Interviewer: The binder covers a largely helical surface of a putative transcriptional regulator, along with nearby strands and loops.

The target sequence is: MRPLRIFISSVQQEFKEDRLEICHWLKNDPLMRRFFDPFLFEELPAHDRRADQVYLEQVRACDIYIGLFGYDYGFENAKGVSPTEEEYNLASEEHKTRLIFIKGNEESKRHPKMKNLITRVGTELIRRRYQSISELISSVYAALIHDLEERKLIRNSPFDAAPCRGATLFRFR

The starting design, an 80-residue minibinder, is: SDSIFTPEEEQQILRNRLKVFHMMKRALTNSNYSPEDKREHLRLLARFMRFFRRFAAEVGADFDPVEREYRRFLRRMRRQ

Structure prediction before any mutation:
């Protein structure tokens, strides 16, 4: 089975450390590295048009979209839309599994367009707030385990696999 | 064994899940979450603990100390 592709959508400079830390955990946890393949993003200049097209292609190819929304909105195109919002819109249009994590709680510091995006996303799905990288990692890790269970890719018990495949995994709700 | 993980991988998973449990507790204790966000994070923690408990049983790890700590934590959170 090929791993599920993860695309992490974020304002690059604001979330550099957050993305690296998520990828580190995904690549070093035996469960996560077996089931997930994060798109590895190197720092690219924000004005590189070719990079924007590569990112949209990766959003279209992903199985799971992770959105990191913070204080900055990012560089706006001619229509006033940032790469992060374009990526979210594409993930929404493509009906991707979307996991959204909102950095911080100082709303007065949040760019107005990012506030609007967060509000719109909140009408579509449940979001998770975080304030530290540690909170982010724990929330991402827990959300991905839940996603594996919903996809029926992990079991509740090895003994359950022998007599009744997957039943315990799906009854704990 | 019919595990898809080596014993070394199983231990690493247990260590990582314990770290995640402590991270989630710290987040709930030290954050100024709204009541709704706090409830959502408590639900996430409960779901995570079910997976952690099941995996510990799967690999034969003693989950009792973690279970006691989790129950103690929930009692503390209800008093707030």
């Amino acid at each position: 089975m090929r791993p599920l592709r993860i695309f992490i959508s974020s304002v690059q400079q604001e979330f550099k450390e957050d993305r690296l830390e998520i990828c580190h955990w995904l690549k070093n946890d035996p469960l996560m590295r077996r089931f997930f393949d994060p798109f590895l993003f190197e720092e690219l200049p924000a004005h590189d048009r070719r990079a924007d097209q590569v990112y949209l292609e990766q959003v279209r190819a992903c199985d799971i979209y992770i959105g990191l929304f913070g204080y900055d909105y990012g560089f706006e195109n001619a229509k006033g839309v940032s790469p992060t919002e374009e990526e979210y819109n594409l993930a929404s249009e493509e009906h991707k599994t979307r996991l959204i994590f909102i950095k911080g709680n100082e709303e007065s510091k949040r760019h107005p367009k990012m506030k609007n995006l967060i509000t719109r996303v909140g009408t579509e799905l449940i979001r998770r707030r975080y304030q530290s990288i540690s909170e982010l990692i724990s929330s991402v890790y827990a959300a991905l385990i839940h996603d594996l269970e919903e996809r029926k890719l992990i079991r509740n018990s090895p003994f359950d696999a022998a007599p009744c495949r997957g039943a315990t995994l799906f009854r704990f709700r | 064994s019919d595990s898809i993980f080596t014993p070394e991988e199983e231990q690493q998973i247990l260590r990582n899940r314990l770290k995640v449990f402590h991270m989630m507790k710290r987040a709930l204790t030290n954050s100024n979450y709204s009541p709704e966000d706090k409830r959502e994070h408590l639900r996430l923690l409960a779901r995570f603990m079910r997976f952690f408990r099941r995996f510990a049983a799967e690999v034969g790890a003693d989950f009792d100390p973690v279970e006691r700590e989790y129950r103690r934590f929930l009692r503390r959170m209800r008093r707030q």

How do the two meet?

Designer: The binder's first helix lies across the target's Trp25, Pro30, Ser138 and Tyr141, and its second runs from Arg128 past Ala142 to Glu149. All structures and binding changes here are computed, with no measurement to confirm them. Each mutant is built on, and compared with, the best design so far, called the reference.

Interviewer: What comes of leucine in place of Ile4, in the opening loop, with methionine in place of Leu18 in the first helix?

Designer: Predicted affinity rises, and this becomes the reference. Ile4 rests against the target's Arg34; leucine also reaches Phe35 and makes a backbone hydrogen bond to Arg34. Position 18 has no lasting contact either way, so leucine is the likelier cause, though neither mutation is tested alone.

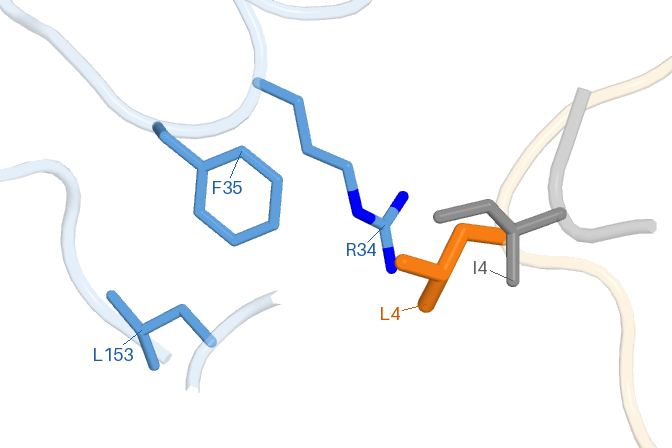
Leucine in place of Ile4 beside Arg34 and Phe35, with the old side chain gray, the new one orange and target residues blue. These views use one predicted model apiece and draw its polar contacts as dashes; the discussion ignores those that don't recur across predictions.

Interviewer: And isoleucine in place of Leu4, alanine in place of Asp37 and leucine in place of Phe52?

Designer: Computed binding goes down. Position 4 loses its hydrogen bond, and on the second helix, position 37 stops grazing the target's Arg129 while the smaller residue at 52 misses Phe172. Any of these could matter.

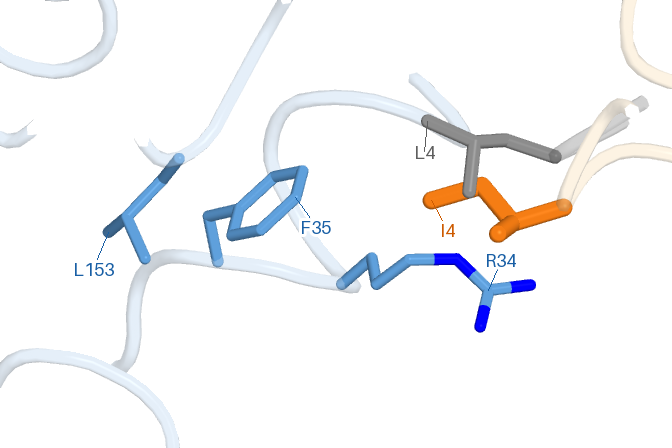
Isoleucine in place of Leu4, near the target's Arg34 and Phe35.

Interviewer: What about tyrosine in place of His41, on the second helix?

Designer: It is predicted to bind worse. Histidine hydrogen-bonds to the backbone of the target's Arg129, whereas tyrosine bonds to Ser138. The larger ring may fit poorly, since the binder shifts and its Arg54 loses a salt bridge to the target's Glu149.

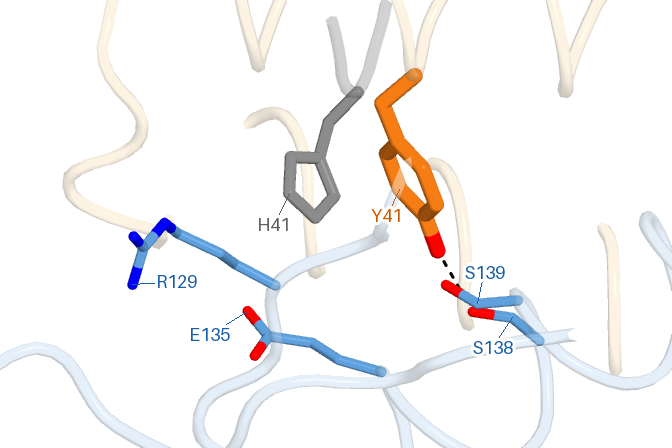
Tyrosine in place of His41, with the target's Arg129 and Ser138.

Interviewer: Lysine in place of Asn16, on the first helix?

Designer: Predicted affinity falls sharply. Asparagine lies against the target's Trp25 and hydrogen-bonds to Asp29. With lysine, no reliable binding arrangement emerges, which suggests that a short polar group suits this spot better than a long charged one, even beside an acid.

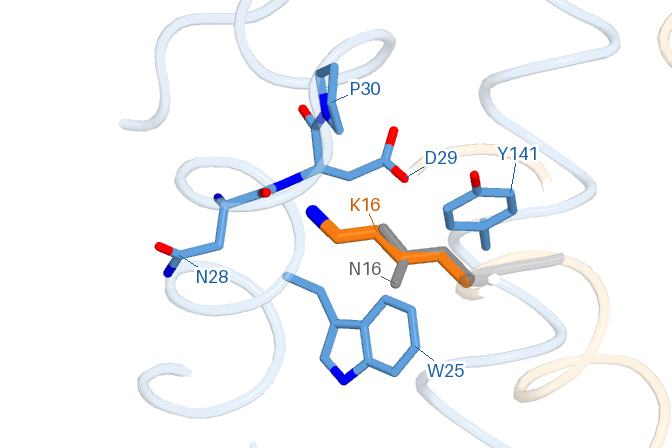
Lysine in place of Asn16, overlaid on the reference pose near the target's Trp25 and Asp29.

Interviewer: How about isoleucine in place of Glu9 and arginine in place of Gln11, on that same helix?

Designer: That mutant is far inferior by the score. In the reference, Glu9 touches the target's Pro30 and forms a salt bridge with Arg33, while Gln11 meets Phe170. The mutant cannot be placed with confidence, and the two effects cannot be separated.

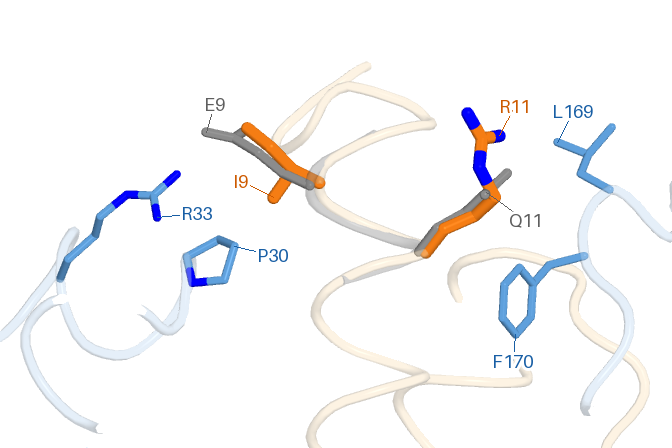
Isoleucine in place of Glu9 and arginine in place of Gln11, overlaid on the reference pose by the target's Pro30, Arg33 and Phe170.

Interviewer: Suppose we take arginine in place of Leu14 and methionine in place of Arg47, one on each helix.

Designer: Predicted affinity decreases. Leu14 nestles against the target's Phe170 and Phe172, and arginine leaves both. Methionine sits more firmly on His146 than Arg47 does, but the binder moves, and its Phe48 parts from the target's Tyr141 and Ala142. Lost hydrophobic contact is a plausible cause.

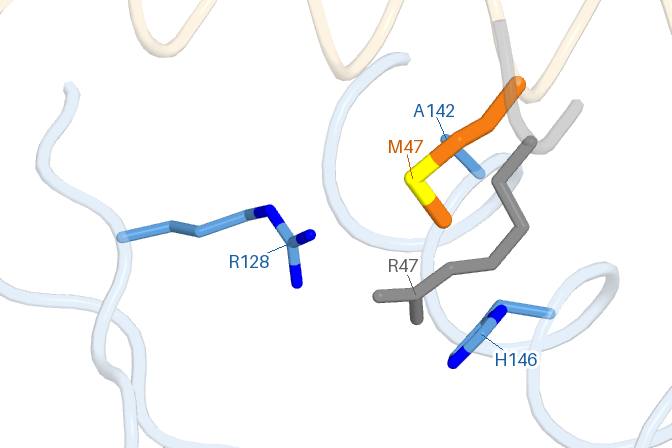
Methionine in place of Arg47, beside the target's His146.

Interviewer: And tyrosine in place of Arg17 with serine in place of Met23, both in the first helix?

Designer: Computed binding holds about level, so the reference stays. Tyrosine keeps arginine's contact with the target's Tyr141 and adds Leu31. Serine trades methionine's packing against Trp25 and Ser134 for hydrogen bonds to Ser134 and Ser138. Gains and losses may cancel.

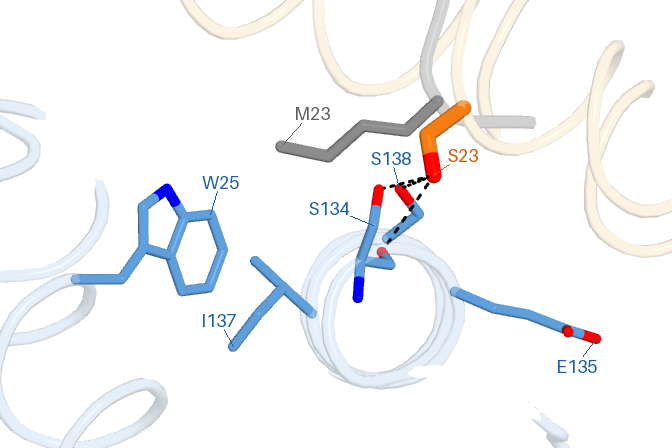
Serine in place of Met23, among the target's Trp25, Ser134 and Ser138.

Interviewer: What does methionine in place of Phe48 do on the second helix?

Designer: Predicted affinity hardly changes. The ring lies against the target's Tyr141 and Ala142, while methionine only brushes Ala142. The binder resettles, bringing its Leu4 and Phe5 onto the target's Phe170, which may compensate.

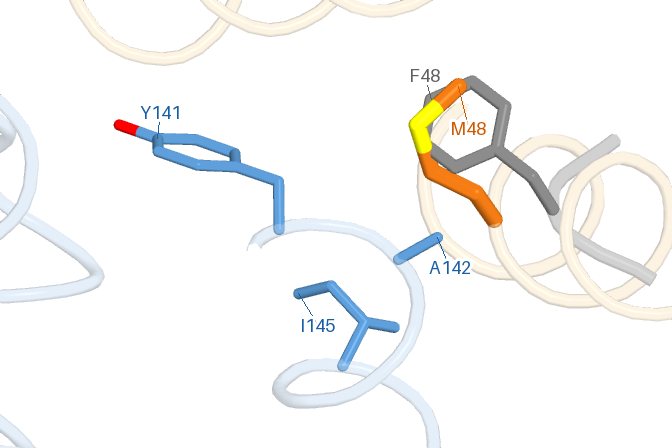
Methionine in place of Phe48, with the target's Tyr141, Ala142 and Ile145.

Interviewer: In the loop between the helices, what of threonine in place of Ser31?

Designer: The mutant is inferior by the score. Serine just grazes the target's Glu135. Threonine leans on Gln131, and the binder's Tyr33 loses its own contact there, so the branched side chain may disturb the loop's fit.

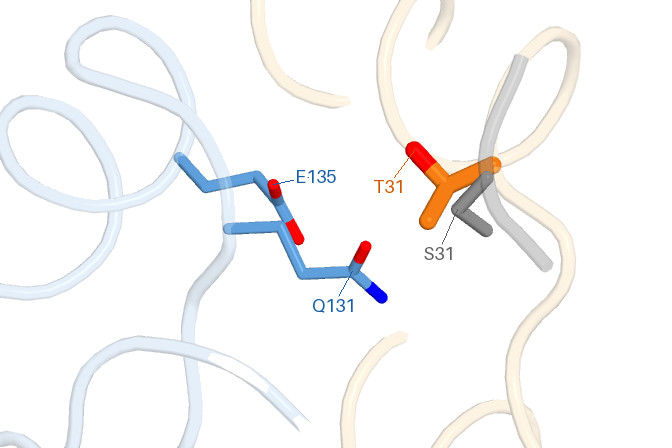
Threonine in place of Ser31, near the target's Gln131 and Glu135.

Interviewer: And aspartate in place of Tyr33, in the same loop?

Designer: Computed binding goes down. Tyrosine rests on the target's Gln131 and hydrogen-bonds to Glu135, and aspartate does neither. It is probably too short, and its negative charge is a poor match for glutamate.

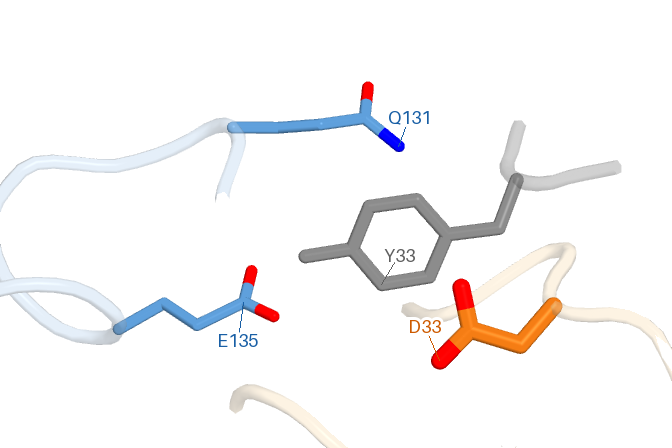
Aspartate in place of Tyr33, near the target's Gln131 and Glu135.

Interviewer: What happens with phenylalanine in place of Met24, glutamine in place of Ser31 and lysine in place of His41?

Designer: Predicted affinity increases greatly, making this the reference. On the first helix, phenylalanine keeps methionine's contact with the target's Ser138 and extends to Ala142. Glutamine reaches Gln131 and hydrogen-bonds to Glu135. Lysine preserves the bond to the Arg129 backbone and adds one to Ser139. Longer polar side chains and a broad ring seem to fill this region better, but the credit belongs to the set.

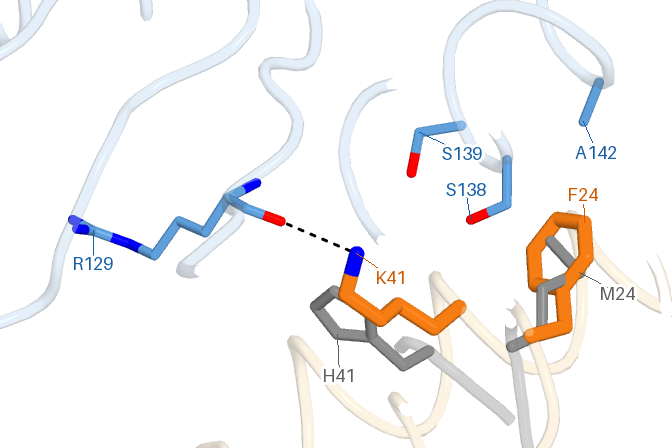
Lysine in place of His41 and phenylalanine in place of Met24, with the target's Arg129, Ser138, Ser139 and Ala142.

Interviewer: How about arginine in place of Glu9, asparagine in place of Arg26 and glutamate in place of Asp37?

Designer: This is predicted to bind far worse, with no dependable placement. In the reference, Glu9 and Asp37 form salt bridges with the target's Arg33 and Arg129, while Arg26 only skims Ser134. Arginine facing Arg33 could repel it, but the other mutations may contribute.

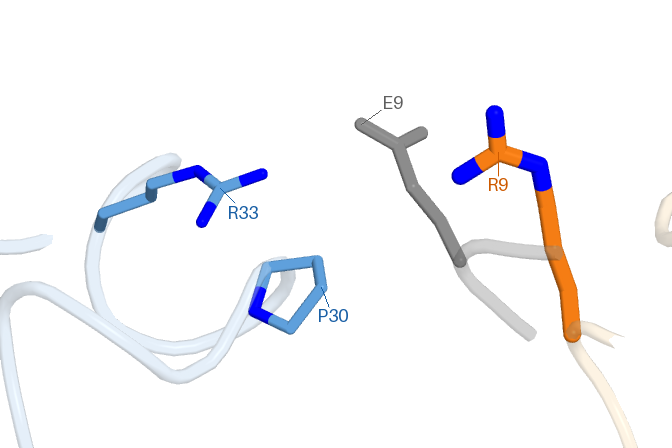
Arginine in place of Glu9, overlaid on the reference pose by the target's Pro30 and Arg33.

Interviewer: And serine in place of Arg17?

Designer: It is superior by the score and becomes the reference. Arginine pairs with the target's Asp29 and lies against Tyr141, while serine merely brushes Tyr141. Yet the binder's Val20 regains contact with the target's Trp25, Met23 reaches Ser138, and Glu40 pairs with Arg128. A small residue may let the helices seat better, although tyrosine here was tolerated alongside Ser23.

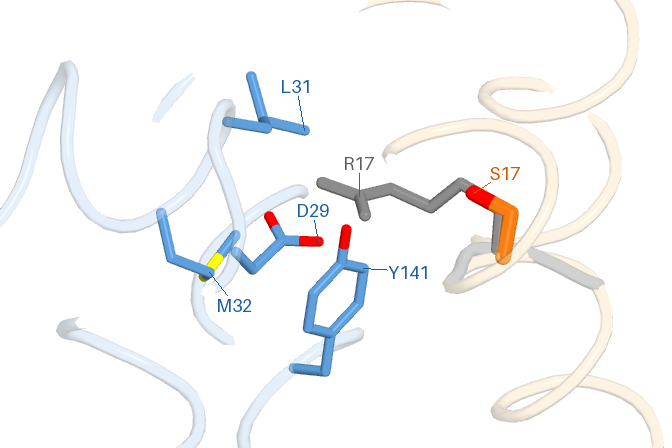
Serine in place of Arg17, near the target's Asp29 and Tyr141.

Interviewer: What about methionine in place of Leu44, on the second helix?

Designer: Predicted affinity stays about the same, and the mutation is not kept. Both hydrophobic side chains cover the target's Ser139 and Ala142. Methionine also reaches Arg128, perhaps offset by the binder's Arg47 losing its hydrogen bond to the target's His146.

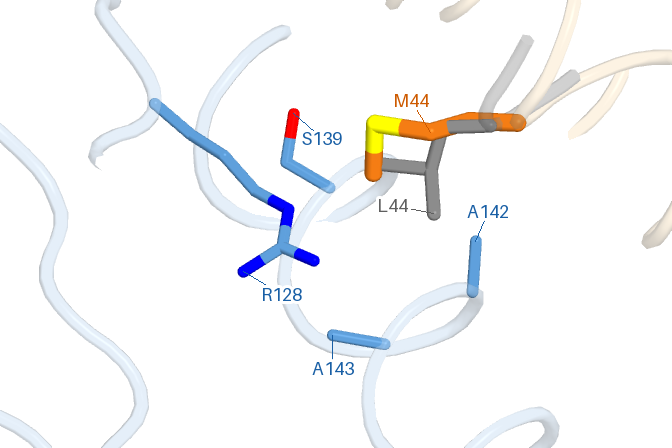
Methionine in place of Leu44, among the target's Arg128, Ser139 and Ala142.

Interviewer: On that helix too, alanine in place of Glu40, serine in place of Lys41 and tyrosine in place of Arg47?

Designer: Computed binding is roughly unchanged, so the reference stands. The short side chains give up Glu40's salt bridge to the target's Arg128 and Lys41's links to Arg129, Glu135 and Ser139. Arg47 meets only His146, whereas tyrosine also spans Ile145 and hydrogen-bonds to Glu149, possibly making up the loss.

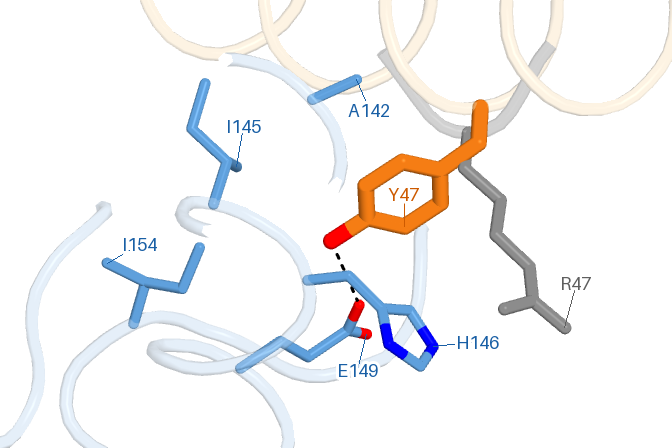
Tyrosine in place of Arg47, beside the target's Ile145, His146 and Glu149.

Interviewer: And isoleucine in place of Val20 with histidine in place of Gln31?

Designer: The score rates it level with the reference, which stays. Isoleucine meets the target's Trp25, Ser138 and Tyr141 just as valine does, and histidine takes over glutamine's contact with Gln131. The same partners fit with a similar result.

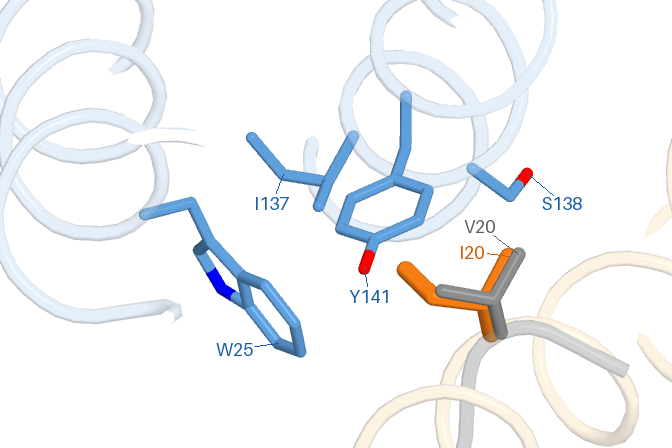
Isoleucine in place of Val20, among the target's Trp25, Ser138 and Tyr141.

Interviewer: What of phenylalanine in place of Glu9?

Designer: Predicted affinity barely moves, and it is not adopted. The ring keeps the contact with the target's Pro30 but gives up the salt bridge to Arg33. That bridge therefore looks dispensable, and its loss alone is unlikely to explain the earlier drops involving this position.

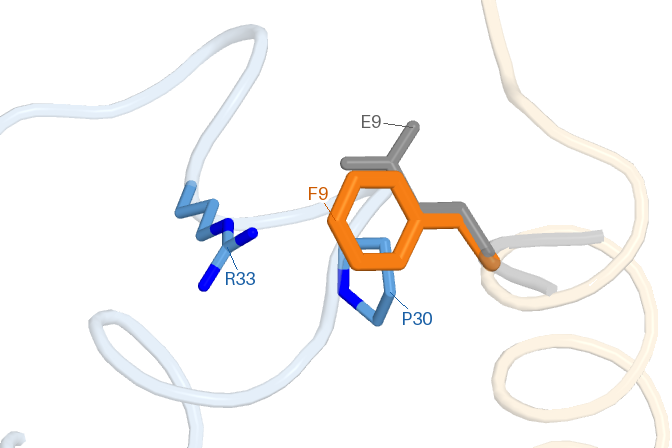
Phenylalanine in place of Glu9, by the target's Pro30 and Arg33.

Interviewer: Which design is best overall?

Designer: The reference carrying Leu4, Ser17, Met18, Phe24, Gln31 and Lys41. It is predicted to bind far better than the start, with a confidently modelled interface.

Its sequence is: SDSLFTPEEEQQILRNSMKVFHMFKRALTNQNYSPEDKREKLRLLARFMRFFRRFAAEVGADFDPVEREYRRFLRRMRRQ

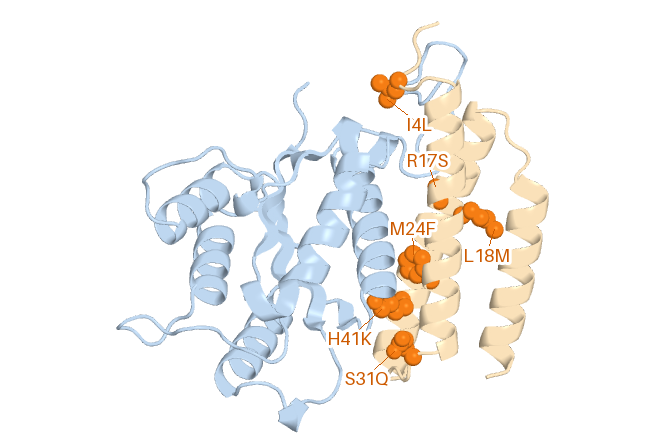
The whole final complex, with the target pale blue, the binder pale orange and side chains that differ from the start as orange spheres.

Interviewer: So what does this target want from a binder?

Designer: The predictions favor hydrophobic cover with well-placed polar groups. The binder's Phe5 and Ile13 cover the target's Pro30 and Leu31. Its Val20, Met23, Phe24, Leu44, Phe48 and Phe51 line the surface from the target's Trp25 across Ser138 to Ile145, with similar hydrophobic residues tolerated at 20, 44 and 48.

On the binder, they favor a short polar asparagine at 16 for the target's Asp29, serine over arginine at 17, and tyrosine at 33 for the target's Glu135. Leucine at 4 is favored as part of a pair, and Phe24, Gln31 and Lys41 as a group.

Avoid lysine at 16, threonine at 31, aspartate at 33 and tyrosine at 41, each of which lowers predicted affinity alone. Be wary of arginine at 9, 11 or 14, isoleucine at 9 and leucine at 52, though these appear only in combination with other mutations.